The target is the IIB component of a bacterial galactitol-specific phosphotransferase system, which phosphorylates the sugar alcohol as it enters the cell.

Target sequence: MKTYKILVSCGSGIATSTVIANRVKKLCEDNEIDVSIKQVKIVEVEKLAPDYDLIVSSTRVPNTVKTPSIFAISYLTGVNQEATDKEVVSKLKHIVEK

Starting binder, a helical miniprotein of 82 residues: SEYREIARIMAKVAKRIKKETGGEEDIDEIIDDAIDTMSEYLTAKNDDDVDFDDDERKYFRKLLKKAINMSDEQVEKFIASR

Computed backbone of the complex, before any changes:
Amino acid sequence: MKTYKILVSCGSGIATSTVIANRVKKLCEDNEIDVSIKQVKIVEVEKLAPDYDLIVSSTRVPNTVKTPSIFAISYLTGVNQEATDKEVVSKLKHIVEK
Amino acid sequence: SEYREIARIMAKVAKRIKKETGGEEDIDEIIDDAIDTMSEYLTAKNDDDVDFDDDERKYFRKLLKKAINMSDEQVEKFIASR
């Protein structure tokens, strides 16, 4: 069983990435996907991205990053969270099925 | 007003951060994170940079210091009175 690497980021604050990371962990557990999550500031994402399978971020990821990314501000605001849940699960299942 | 909707979302963000971090974070840091999150949300929504000036940040900090410990119902009444 492969463990997938997920990079979670937000702007300058680390506490906000904890909110996002907790939601992603829950989604992965519910879908029986083994994951390893690392929480970083957005400035670190470009350098680390090549080693990760998916990026979930409350801040826009630079266009130079090739790793699939999801804009997940909804997990902080509470607005339209279900759409973000579907996107995360869909991308993870696509990655798993490769 | 738009300030009321912004304040409502900010209060939800702050309360969510406090809940998810178990209250271990400094309240002032949580409040600033909530304001920054709202700036990021509006920037994405408007496709244009939104940044709150010092007077706006003072207003929101004062509001959120009161709101962060209120129930959702109390927050609605509090913000509606503003």
């Amino acid at each position: 069983m492969k463990t997938y690497k997920i990079l979670v980021s937000c702007g300058s604050g680390i506490a906000t990435s904890t909110v996002i990371a907790n939601r992603v962990k829950k989604l992965c557990e519910d879908n029986e996907i083994d994951v390893s999550i690392k929480q970083v500031k957005i400035v670190e994402v470009e350098k680390l991205a090549p080693d990760y399978d998916l990026i979930v971020s409350s801040t826009r990821v630079p266009n130079t990053v090739k790793t699939p990314s999801i804009f997940a501000i909804s997990y902080l605001t509470g607005v339209n969270q279900e759409a973000t849940d579907k996107e995360v699960v869909s991308k993870l299942k696509h990655i798993v099925e490769k | 007003s738009e300030y009321r909707e912004i304040a409502r979302i900010m209060a939800k963000v702050a309360k969510r951060i406090k809940k998810e971090t178990g209250g271990e974070e400094d309240i002032d840091e949580i409040i600033d994170d909530a304001i920054d999150t709202m700036s990021e949300y509006l920037t994405a929504k408007n496709d244009d940079d939104v940044d709150f000036d010092d007077d706006e940040r003072k207003y929101f900090r004062k509001l959120l210091k009161k709101a962060i410990n209120m129930s959702d119902e109390q927050v609605e009444k509090f913000i509606a009175s503003r």

The site takes in two neighbouring regions of the target: a helix bearing A15, T16, V19 and N22, and a largely hydrophobic stretch running from F71 through I73 to L76 and T77. The binder meets them with its first two helices and the loop between. All structures and binding effects described here come from computer modelling, with no experimental measurement. Each variant is built on and compared with the parent sequence, meaning the best design up to that point.

Variant 1 is V13T, in the binder's first helix, where the valine rests against target L76 and T77. It is expected to be a stronger binder and becomes the parent sequence. Threonine stays against L76 and adds a hydrogen bond to its backbone, while binder I9 picks up target V79. The likely advantage is that threonine keeps valine's branched shape while offering a hydroxyl to an exposed backbone group.

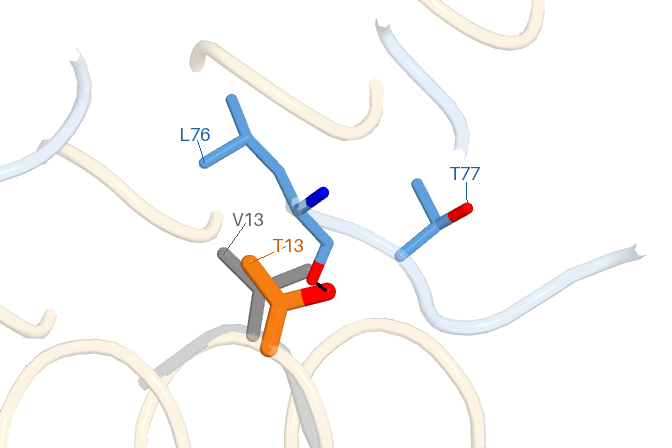
V13T beside target L76 and T77, with the old side chain in gray, the new one in orange and target residues in blue. Throughout, dashed lines are the polar contacts of just the one model drawn; the text counts only contacts that most of the models share.

Variant 2 combines R16Q/D33M/Y41F. In the first helix, R16 lies against target V19 and hydrogen-bonds to the L76 backbone; in the second, D33 touches target T16, and Y41 covers I73, T77 and V79. The combination is predicted to diminish binding sharply. Glutamine keeps V19 but loses the hydrogen bond, methionine reaches A15 as well as T16, and phenylalanine keeps the tyrosine's partners. Removing the charges at 16 and 33 may be costly, but the replacements cannot be separated.

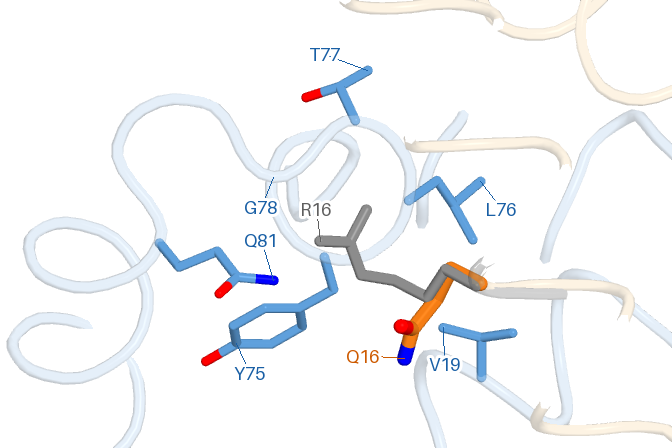
R16Q with target V19, Y75, L76, T77, G78 and Q81.

Variant 3, A44E, replaces a second-helix alanine that touches target F71. Predicted binding is essentially unchanged, and the parent sequence stays. The glutamate retains F71 and forms a salt bridge with target R60. An exposed ion pair may recover little more than it costs to strip water from both charges.

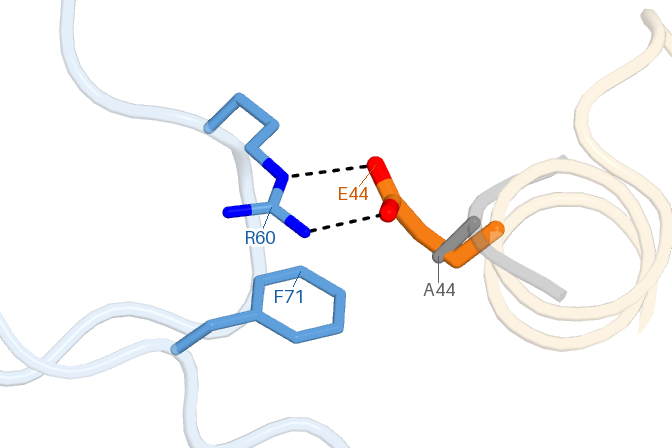
A44E with target R60 and F71.

Variant 4 is I9F/R16S/D36T. Binder I9 sits against target T77 and V79, R16 engages V19 and the L76 backbone, and D36 only grazes target S12. This design is expected to be a much weaker binder. F9 and T36 have the same neighbours as before, and S16 still bonds to the L76 backbone but no longer reaches V19. Elsewhere, binder T13 touches T77 but loses its hydrogen bond, E20 loses its bond to target N22, and Y41 leaves T77. A bulkier residue at 9 and a shorter one at 16 may together unsettle the helix on the target.

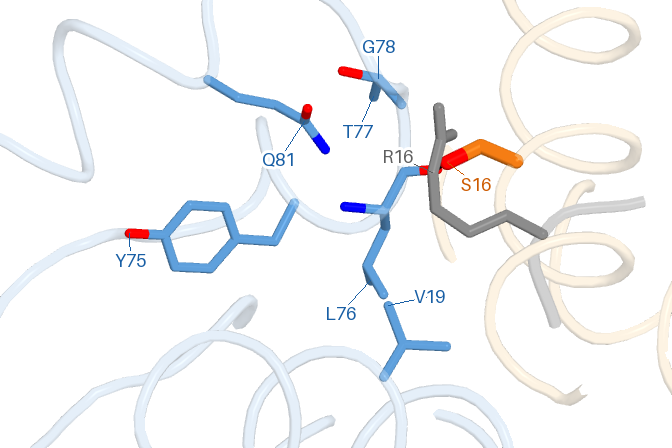
R16S with target V19, Y75, L76, T77, G78 and Q81.

Variant 5 makes the single replacement R16K, at the arginine that meets V19 and the L76 backbone. It is expected to bind about as well as the parent sequence and is not adopted. Lysine keeps the V19 contact without the hydrogen bond, so that bond appears dispensable. Length and positive charge may matter more, which would fit the glutamine and serine variants, although both carry other changes.

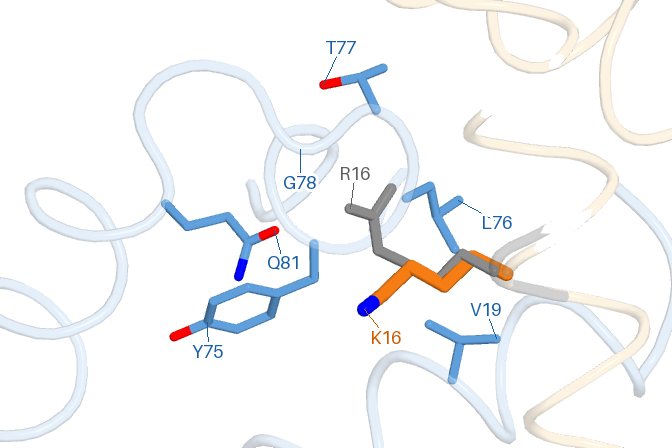
R16K with target V19, Y75, L76, T77, G78 and Q81.

Variant 6 replaces three acidic residues, E20L/D36L/E40H. Binder E20 lies against target V19 and hydrogen-bonds to N22, while in the second helix D36 brushes S12 and E40 lightly meets S58, T59 and I73. The set is predicted to diminish binding. L20 keeps V19 but cannot bond to N22 through its side chain, L36 settles against S12, and H40 meets target G11 and T59. Binder R16 swings from V19 toward Y75, G78 and Q81. The new contacts may not make up for the lost N22 bond and negative charge.

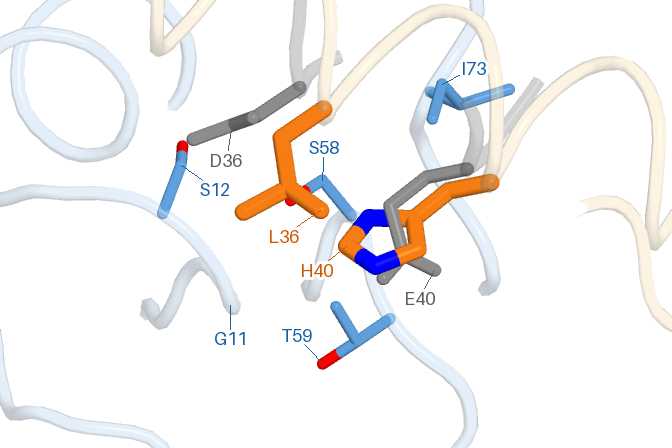
E40H and D36L with target G11, S12, S58, T59 and I73.

Variant 7, I17A, shortens a first-helix isoleucine that contacts target T16. The result is expected to be a weaker binder. Alanine touches A15 instead, binder D33 gains a hydrogen bond to the backbone of target G13, and I9 loses V79. The isoleucine probably fills space against the target helix that a methyl group cannot.

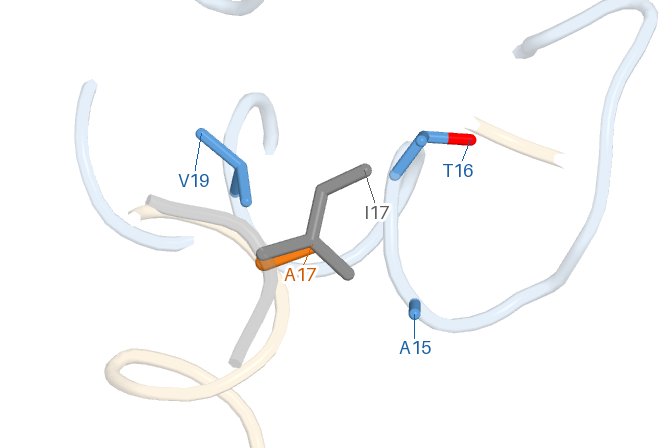
I17A with target A15, T16 and V19.

Variant 8, Y3F/A11V/D48G, alters two first-helix residues and a loop residue, none in lasting contact with the target. Predicted binding stays about level, and the replacements are dropped. The new residues also remain clear of the interface, which probably explains the lack of effect.

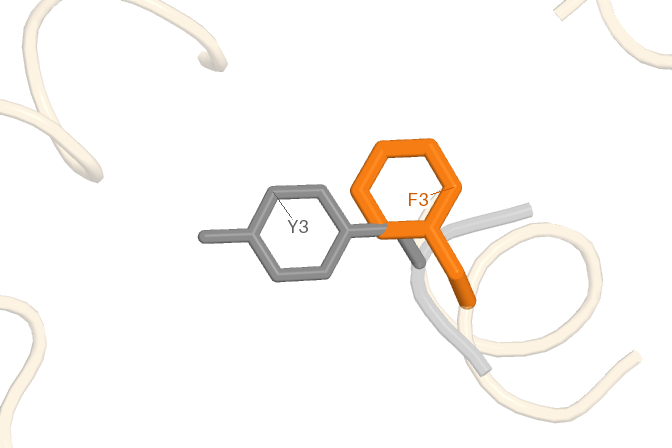
Y3F, with no target residue near enough to be drawn.

Variant 9 pairs T21A/E40I. T21, in the loop after the first helix, touches target A15, and E40 makes only glancing contact with S58, T59 and I73. The pair is predicted to boost binding and enters the parent sequence. A21 meets both A15 and T18, and I40 nestles against F71 and I73. A hydrophobic side chain plausibly suits that patch better than a carboxylate, and alanine may let the loop sit closer, though neither replacement is tested alone.

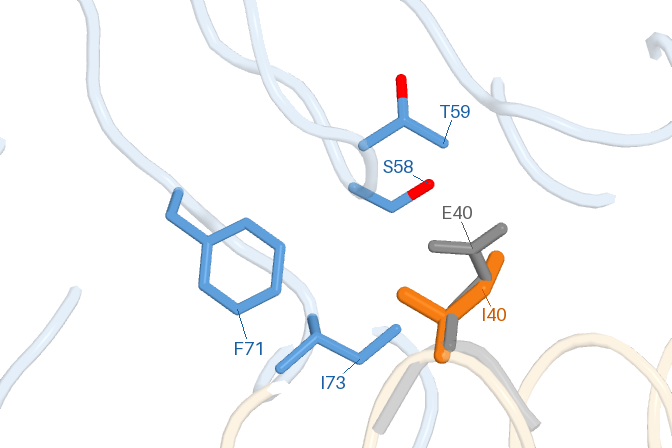
E40I with target S58, T59, F71 and I73.

Variant 10 is D53S, at a binder loop residue away from the interface. No appreciable change in binding is predicted, so the parent sequence stands. The serine makes no target contact either. Binder I17 gains A15 while A21 loses A15 and T18, shifts that the distant replacement does not readily explain.

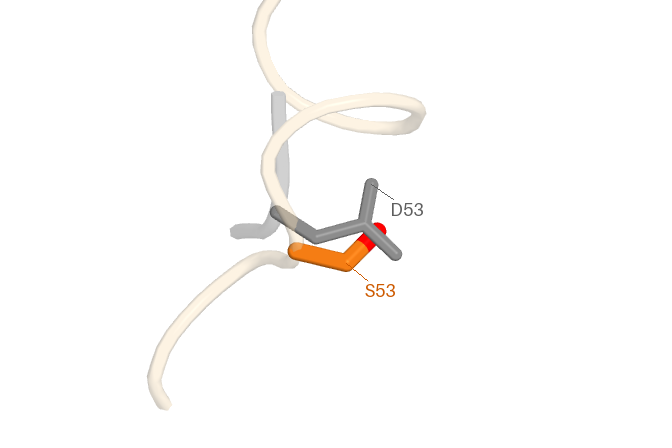
D53S, with no target residue within drawing range.

Variant 11, E20H/A21G, changes the glutamate that meets V19 and N22 and the alanine lying against A15 and T18. Its expected binding is on a par with the parent sequence, which is retained. Histidine keeps V19 and has a backbone-mediated hydrogen bond with N22, while glycine only skims the target helix. Binder R16 again turns from V19 toward Y75, G78 and Q81. Glutamate thus seems replaceable at 20, perhaps provided that a link to N22 survives.

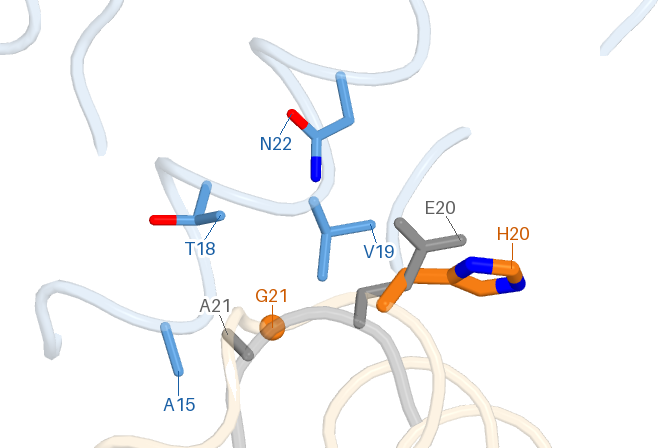
E20H and A21G with target A15, T18, V19 and N22.

Variant 12 reverses the charge of that same V19- and N22-contacting residue with E20K. This single replacement is predicted to diminish binding greatly. Lysine still touches V19, but the N22 bond disappears. Binder R16 loses both V19 and the L76 backbone, A21 loses A15, and D33 gains S12. A positive charge one helical turn from R16 may repel the arginine, compounding the loss at N22.

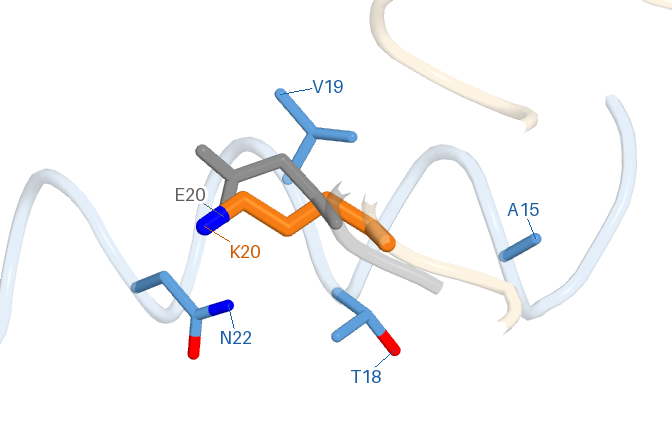
E20K with target A15, T18, V19 and N22.

Variant 13 is E24L/Y41F/A44E. Binder E24, in the loop, has no persistent target contact, Y41 lies against I73 and T77, and A44 touches F71. It is expected to be a stronger binder, and all three replacements are carried forward. L24 lies across target I14, A15 and T18, F41 covers I73, T77 and V79, and E44 pairs with R60 while keeping F71. Since A44E alone is neutral in an earlier parent sequence, the leucine's new hydrophobic contact is a plausible source of the gain, but it is not isolated from the other two.

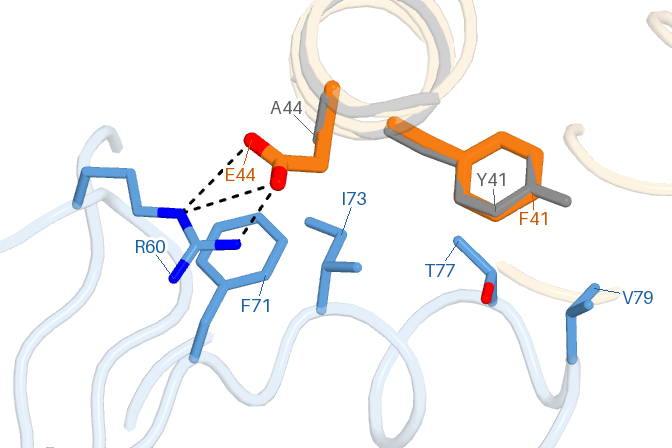
Y41F and A44E with target R60, F71, I73, T77 and V79.

Variant 14, D33Q/T37I, alters the second helix where D33 touches target T16 and T37 meets I73 and L76. The pair is predicted to diminish binding. Glutamine contacts S12 instead of T16, and isoleucine keeps the threonine's partners. In the binder loop, A21 loses A15 and T18, and L24 loses I14. The larger side chains may hold the binder slightly off the target helix.

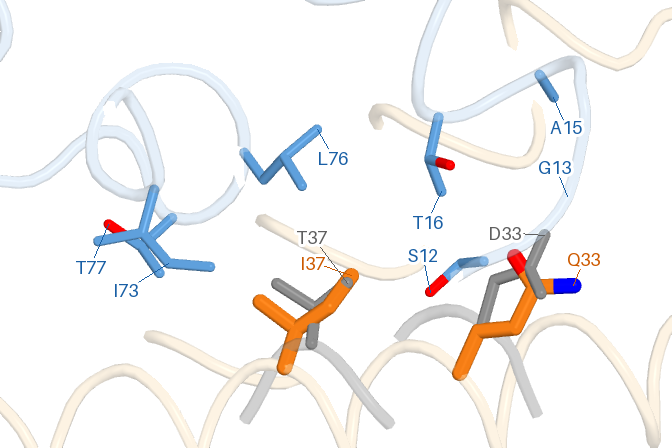
T37I and D33Q with target S12, G13, A15, T16, I73, L76 and T77.

Variant 15, D33Q/T37I/S81N, makes the same replacements opposite T16, I73 and L76 and adds one at binder S81, a fourth-helix residue off the interface. It too is expected to be a weaker binder than the parent sequence. Q33 again moves to S12, the same loop contacts vanish, and the asparagine does not reach the target. The shared pair is therefore the likely cause.

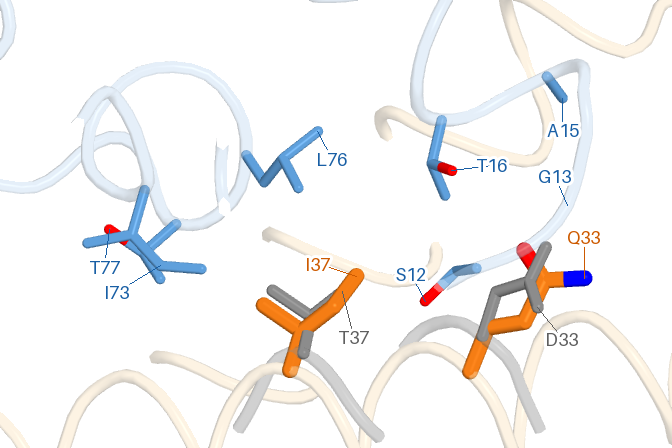
T37I and D33Q, as modelled in variant 15, with target S12, G13, A15, T16, I73, L76 and T77.

Variant 16 is A11V/K45E, in the first and second helices, where neither original residue holds a contact with the target. These replacements are predicted to diminish binding. The new residues make no contact either, and the only interface change is that binder L24 loses A15. The contacts do not account well for this result.

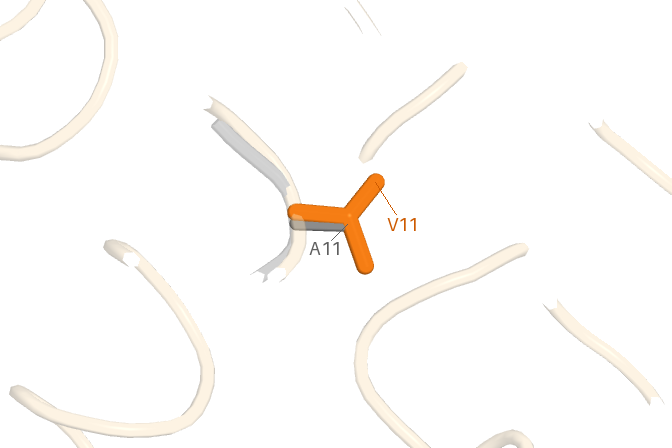
A11V, with no target residue close enough to show.

Variant 17, D48V/F60Y, changes a loop aspartate and a third-helix phenylalanine of the binder, both clear of the target. Binding is predicted to remain much the same, and the parent sequence is kept. Both new side chains likewise stay outside the interface.

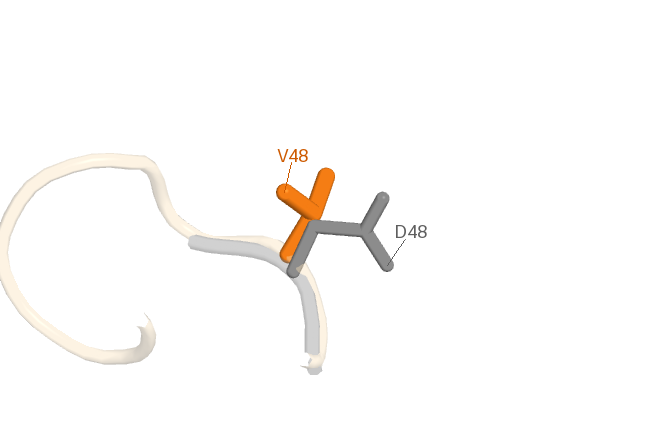
D48V, with no target residue near enough to appear.

The best design overall is variant 13, which carries V13T/T21A/E24L/E40I/Y41F/A44E. It is expected to be a much stronger binder than the starting design, and its interface is modelled with confidence.

Final sequence: SEYREIARIMAKTAKRIKKEAGGLEDIDEIIDDAIDTMSIFLTEKNDDDVDFDDDERKYFRKLLKKAINMSDEQVEKFIASR

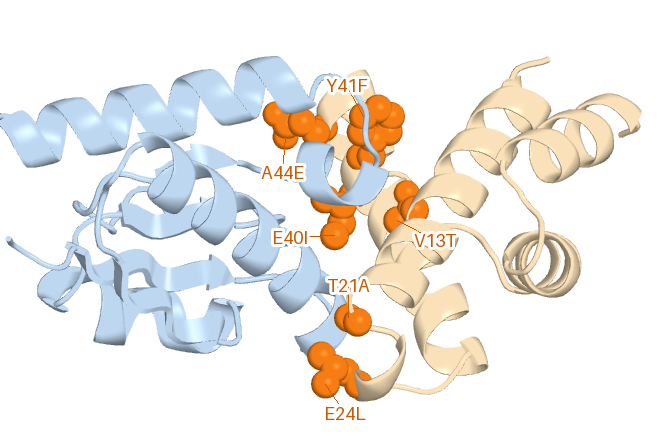
The whole final complex, with the target in pale blue, the binder in pale orange and side chains that differ from the start as orange spheres.

For this target, the predictions favor hydrophobic cover on both regions of the site. Binder I9, I40 and F41 share the surface formed by target F71, I73, T77 and V79, while I17, a small A21 and L24 lie along the target helix at I14, A15, T16 and T18. Support for the residues at 21, 24, 40 and 41 comes only from combined replacements.

Among polar residues, the predictions favor threonine at binder position 13 to bond with the target's L76 backbone, a long basic side chain at 16 against V19, and a residue at 20 that keeps a hydrogen bond with N22. The compact D33 and T37 are best left in place, and the salt bridge from E44 to target R60 appears optional.

The clearest things to avoid are lysine at 20 and trimming I17 to alanine. Enlarging 33 and 37 together is also disfavored, as are the combinations that put a shorter, neutral residue at 16. Replacements that stay away from the interface bring no predicted gain and can carry a cost.